Side-chain substitutions in a minibinder against a Hymenobacter DUF7674 protein

Target, a DUF7674 domain-containing protein from Hymenobacter: MISPTHVKEFLVSHFPELAPELNVPENQHSLPRQLRIFAVFTQQAAEEGSLTTLKECLVVADLLRAEDEQLAHAIQNTYLRGLHFKQNAYSAQLARLLMPTQLYAVFARN

Starting design, a 94-residue minibinder: DKEALELIEEVRKIAEGKVDKAAKRKLQKLLHKIMKILDAMENKAPPSDKKLKSKVKRAKKKTLQLMFIALRDGPLDKKKFKKVLNELEKIVKS

Predicted complex (target, then binder):
């Protein structure tokens, strides 16, 4: 079970390279800031063609969305809004093909 | 076309060798570059050139197939990868 106060630790366990930024004092207690950082990281993976990392990001986002209602709202309103996958046909195909089904349903409604 | 064919050849050489996790990531990045070239070709194509647009769409579909073969866990399905790569090359040369 992942509580909203443990999202930083969960993200670092999956993506150790995020630790320096997530551990900055302004970020380490702010769920919205942590999810913006995660969204930027996800977007960078897509733009670089790091598709394995991109898929892992989207799976982790879906796990967080499923964990509780506060996290689901934060994924919808902060994380997914920070993704620019609708900007062209290729990035839209990546979202459709790589996002877990429930995450995509929320993404497509935004 | 020449840049996409050069990238296809790089992809082929990696796929014919030992394909560990690092090689799979390299395949993914090269296929991403091919997709960006094809997307640029589609965007620059005159609306009236339906033959070029159809060719590019078919090439993009094959490139996506290759990407998902390279995304699967475990050993690369080399026979399927080579078959689809040959089909992509034919489309690009046509």

The site spans target residues E47 to T52, where a short loop links helical segments, and a helix carrying Y90, Q93 and L97. The binder meets it with helices 2 and 3. All complexes described here are computer models, and the outcomes are predicted from them rather than measured. Each variant is compared with the working design, the best one so far.

The first variant changes Q to E at binder position 28 and L to R at position 71, and predicted affinity falls sharply. In the working design, Q28 on helix 2 hydrogen-bonds to the target's T52, including its backbone, while L71 on helix 3 rests against the target's L51. The variant has no reliable modeled placement. Both substitutions add charge, so either could be responsible.

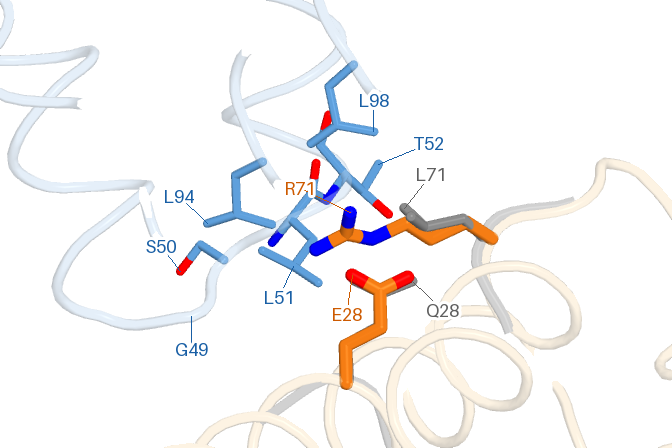
Q28E and L71R laid onto the earlier pose near target L51 and T52, with old side chains gray, new ones orange and target residues blue. In every panel, a dashed line is a polar contact in that particular model; some don't hold up in repeat predictions, and the text doesn't count them.

Changing L to M at position 64, on helix 3, leaves predicted affinity about the same. Leucine touches the target's Q93, and the longer methionine also reaches Y90. Elsewhere, binder R25 gains contact with target T52, but binder M67 loses Y90. The gains and the loss may cancel, and the starting design stays.

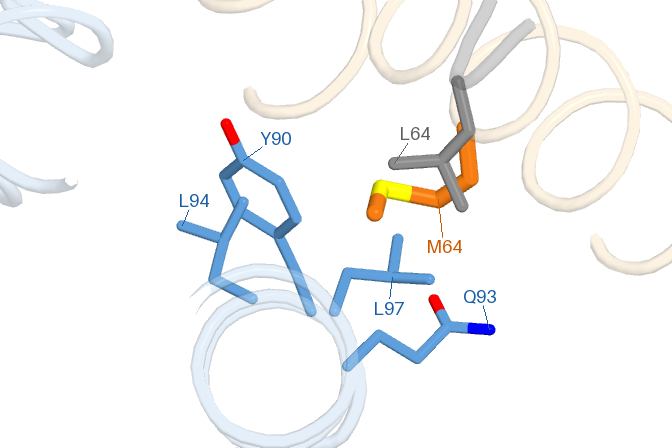
L64M beside target Y90, Q93, L94 and L97.

Replacing K with L at position 29 and F with M at position 68 is expected to reduce affinity. K29 on helix 2 donates a hydrogen bond to the target's S50, which a leucine side chain cannot do. F68 on helix 3 lies against target L97, and methionine offers a slimmer nonpolar surface. The variant's placement is uncertain and the two effects cannot be separated. Neither substitution is kept.

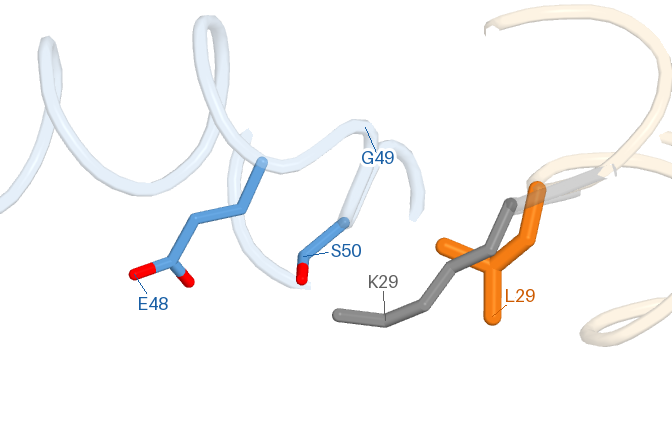
K29L beside target E48, G49 and S50.

M to L at position 35 is expected to hurt badly. The methionine extends from helix 2 to the target's Y90, and with leucine the model finds no convincing arrangement of the complex. Both residues are hydrophobic, so shape is the likely issue: leucine is shorter and branched, and may not fit against the ring as methionine does. M35 stays.

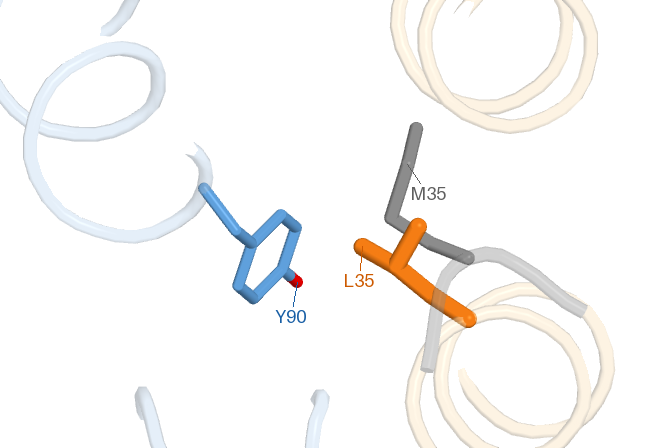
M35L beside target Y90.

With H to P at position 32 and L to H at position 64, predicted affinity drops steeply. H32 on helix 2 hydrogen-bonds to the target's Y90 and E47 backbone, and sits against G49 and Y90. Proline cannot reproduce those bonds and tends to disrupt helices, while histidine at 64 puts a polar ring where leucine meets target Q93. No dependable pose emerges to show which matters more, and the pair is dropped.

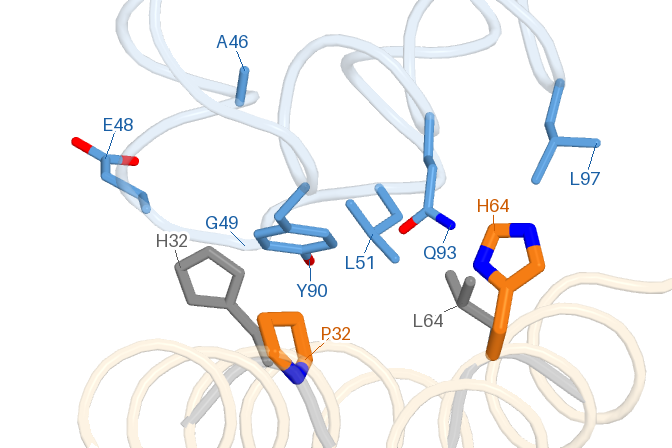
H32P and L64H laid onto the earlier pose near target G49, Y90 and Q93.

The next variant combines H to A at position 32 with M to L at position 35, and is expected to reduce affinity greatly. Alanine suits a helix but removes the ring that links the target's E47 backbone to Y90. The complex is again uncertain. Since leucine at 35 is already very unfavorable alone, this rejected variant says little about alanine at 32.

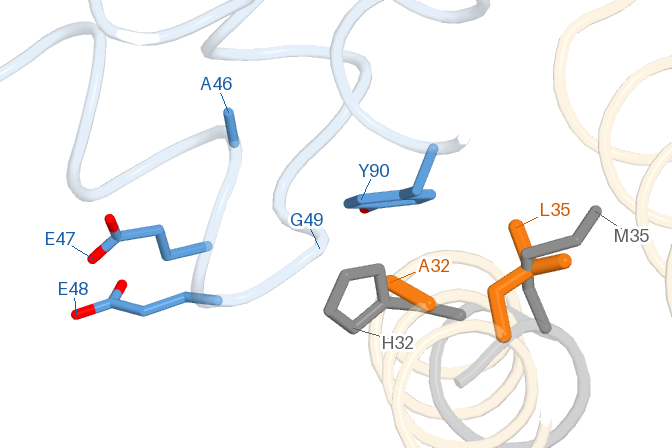
H32A and M35L near target E47, G49 and Y90.

Substituting M with A at position 67 brings a large fall in predicted affinity. M67 on helix 3 touches both L51 and Y90 of the target, spanning the two sides of the site. The variant cannot be placed with confidence, but alanine's lone methyl group would plausibly leave a gap there. The working design is unchanged.

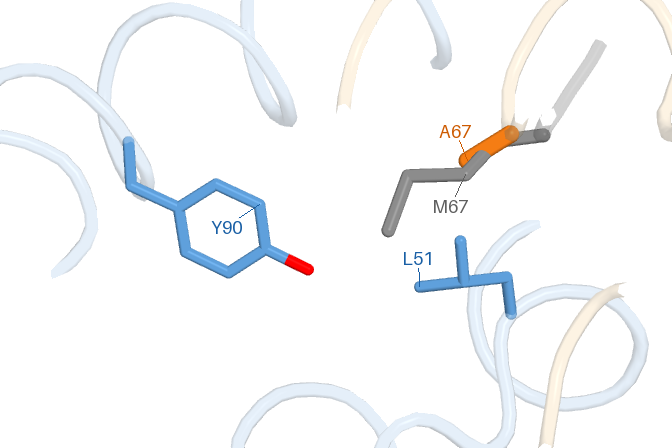
M67A beside target L51 and Y90.

D to E at position 39 is expected to enhance affinity. The aspartate, on helix 2, makes no consistent contact with the target. Glutamate carries the same charge on a side chain one carbon longer and lies against the target's Y90, while binder H32 gains contact with target E48. With charge unchanged, added reach is the likely benefit. E39 enters the working design.

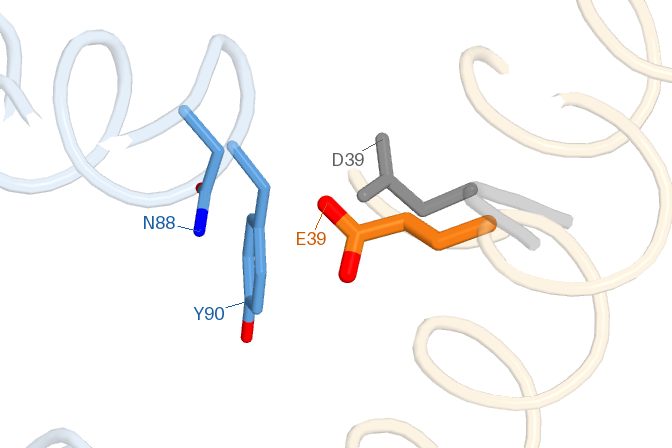
D39E beside target N88 and Y90.

When L changes to M at position 64 and F to M at position 68, predicted affinity rises. L64 only grazes the target's Y90, Q93 and L97 in the working design, whereas M64 settles against them. M68 keeps the contact with L97 that phenylalanine made. Flexible side chains may follow this target helix more closely. M64 alone made little difference before E39 was present, so the credit stays with the pair, and both are carried forward.

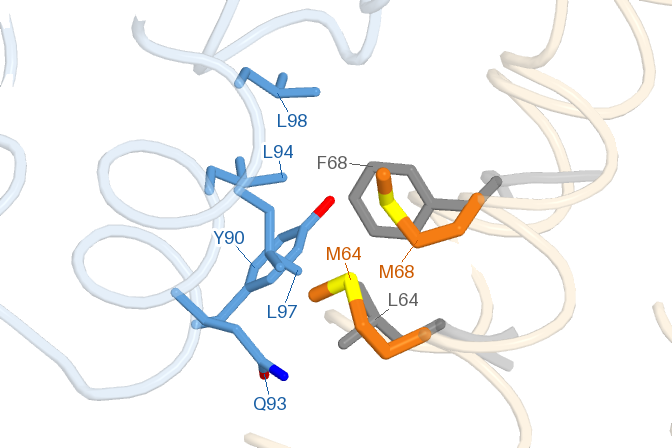
L64M and F68M along target Y90, Q93, L94, L97 and L98.

Q to E at position 28, now on its own, leaves predicted affinity essentially level. Glutamate preserves the hydrogen bonding to the target's T52 and its backbone, and binder K29 picks up contact with target G49. Similar length and the ability to accept hydrogen bonds may be enough here. This points toward R71 as the problem in the first variant, although the background has since changed. Q28 stays.

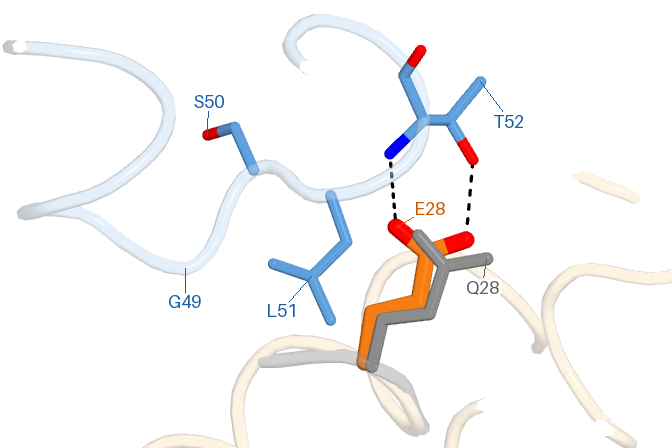
Q28E beside target G49, S50, L51 and T52.

Changing E to R at position 39 is expected to hurt considerably. Glutamate rests on the target's Y90, while the arginine variant has no trustworthy pose. Arginine reverses the charge and is bulkier, and either could be unsuitable. Extra length evidently does not suffice, and E39 remains.

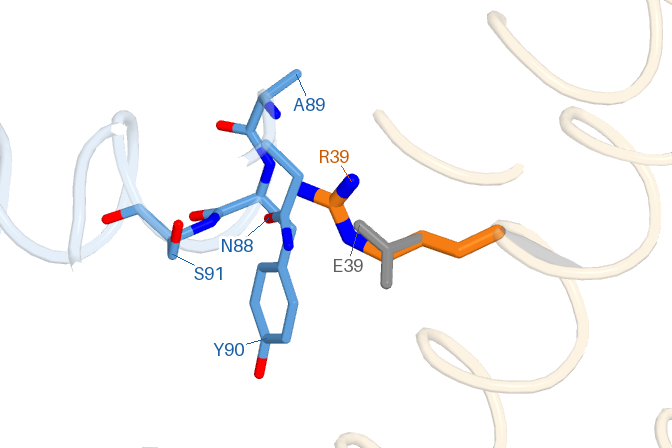
E39R laid onto the earlier pose near target N88, A89, Y90 and S91.

L to M at position 71 is expected neither to help nor to hurt appreciably. Methionine maintains leucine's contact with the target's L51 and extends to L98, while binder R25 loses its contact with target T52. Either nonpolar side chain seems to suit these target leucines, and the working design keeps L71.

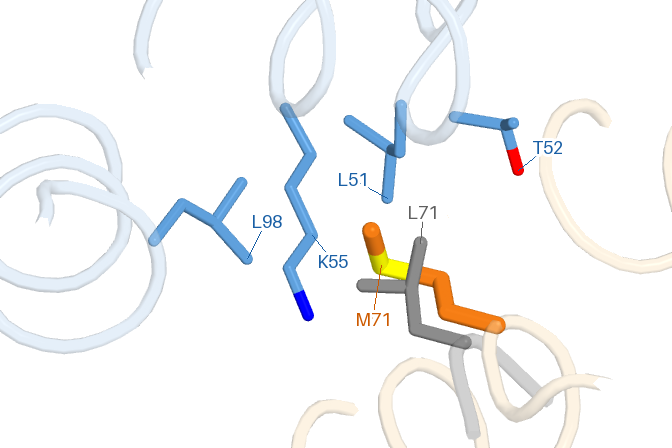
L71M near target L51, T52, K55 and L98.

Predicted affinity falls a long way with M to H at position 64. Methionine lies along the target's Y90, Q93 and L97, and the histidine variant yields no reliable complex. A rigid, polar ring probably fits poorly on a surface that accepts leucine or methionine. It may also have contributed to the earlier decline when paired with P32. M64 is retained.

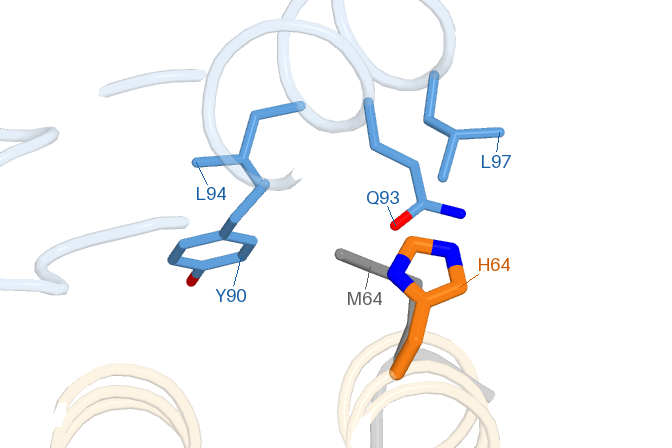
M64H beside target Y90, Q93, L94 and L97.

Replacing M with I at position 67 is expected to help. Isoleucine keeps the contact with the target's Y90 but gives up L51, which binder Q28 now touches. The contacts alone do not explain the gain. One possibility is that isoleucine supplies the bulk alanine lacks in a more compact, less mobile form than methionine. I67 joins the working design.

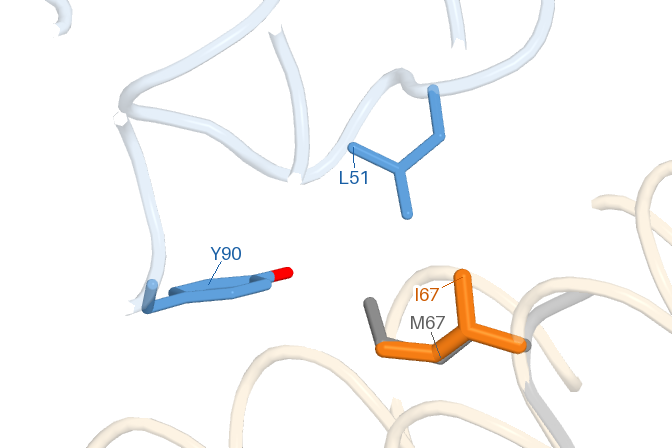
M67I beside target L51 and Y90.

L to N at position 71 is expected to reduce affinity severely. In the current working design, L71 touches both L51 and L98 of the target. Asparagine is similar in size but polar, and the model cannot settle on a placement for the variant. Given that methionine is tolerated, the likely cost is putting an amide against leucines that offer it no hydrogen-bonding partner. L71 stays.

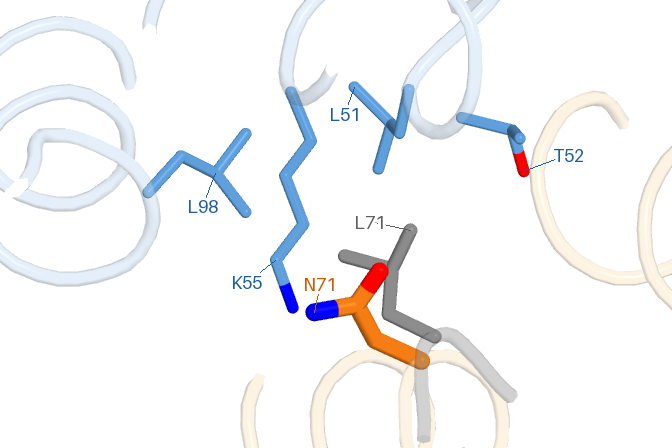
L71N near target L51, T52, K55 and L98.

With H to I at position 32, predicted affinity drops markedly. Isoleucine touches the target's G49 and L51, but histidine's hydrogen bonds to Y90 and the E47 backbone are gone. Binder K36 now bonds to that backbone, and K29 trades its bond to target S50 for contact with G49. On helix 3, M64 loses target L97 and I67 loses Y90. These scattered losses suggest that H32 helps align both helices, and it is kept.

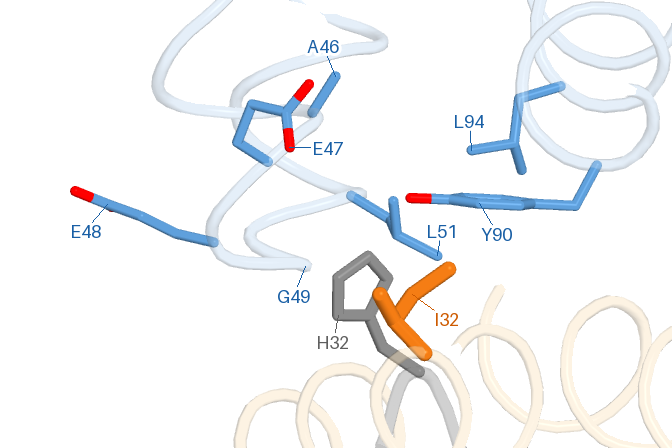
H32I among target E47, G49, L51 and Y90.

Changing E to P at position 39 and L to K at position 71 is expected to hurt greatly. In the working design, E39 lies against the target's Y90 and hydrogen-bonds to its backbone, and L71 meets L51 and L98. The variant is modeled in a different pose, where P39 only brushes target P20, and K71 forms a salt bridge with target E17 and touches T53. Proline may distort helix 2, and lysine may be ill-suited to the leucine patch. The new salt bridge does not compensate, and the pair is discarded.

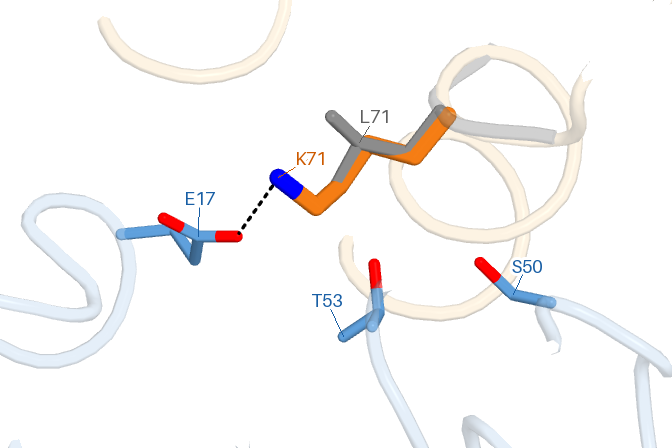
L71K near target E17, S50 and T53, with the earlier binder laid onto the variant's pose.

M to I at position 64 produces no clear change in predicted affinity. Isoleucine retains the target's Y90 and Q93 but no longer reaches L97. That contact appears dispensable here as long as the side chain remains nonpolar. The working design keeps M64.

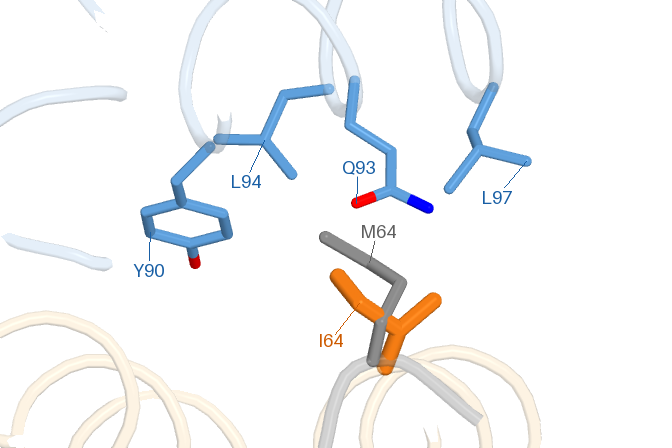
M64I beside target Y90, Q93, L94 and L97.

The best design overall carries D to E at position 39, L to M at 64, M to I at 67 and F to M at 68. Its interface is modeled with confidence, and its predicted affinity is far above that of the start.

Final design: DKEALELIEEVRKIAEGKVDKAAKRKLQKLLHKIMKILEAMENKAPPSDKKLKSKVKRAKKKTMQLIMIALRDGPLDKKKFKKVLNELEKIVKS

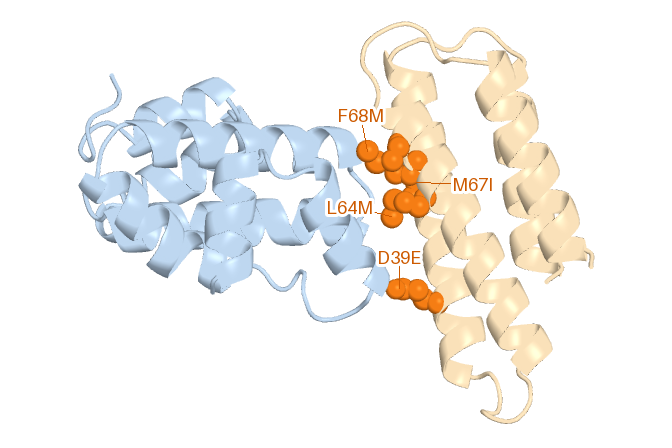
The whole final complex, with the target pale blue, the binder pale orange and the side chains that differ from the start as orange spheres.

The predictions favor a binder that surrounds the target's Y90. From helix 2, that means histidine at 32 to link Y90 with the E47 backbone, methionine at 35, and glutamate at 39 to reach Y90 and its backbone. Toward the target's loop, glutamine or glutamate at 28 can hydrogen-bond to T52. Lysine at 29 bonds to S50, though its contribution is not tested alone.

From helix 3, the models prefer nonpolar side chains: methionine or isoleucine at 64 against target Y90 and Q93, isoleucine at 67 against Y90, and leucine or methionine at 71 against L51 and L98. Methionine at 68 covers L97 and is favored together with M64. The choices to avoid, by these predictions, are isoleucine at 32, leucine at 35, arginine at 39, histidine at 64, alanine at 67 and asparagine at 71. Proline in helix 2 and positive charge at 71 also look unfavorable, although they appear only alongside other substitutions.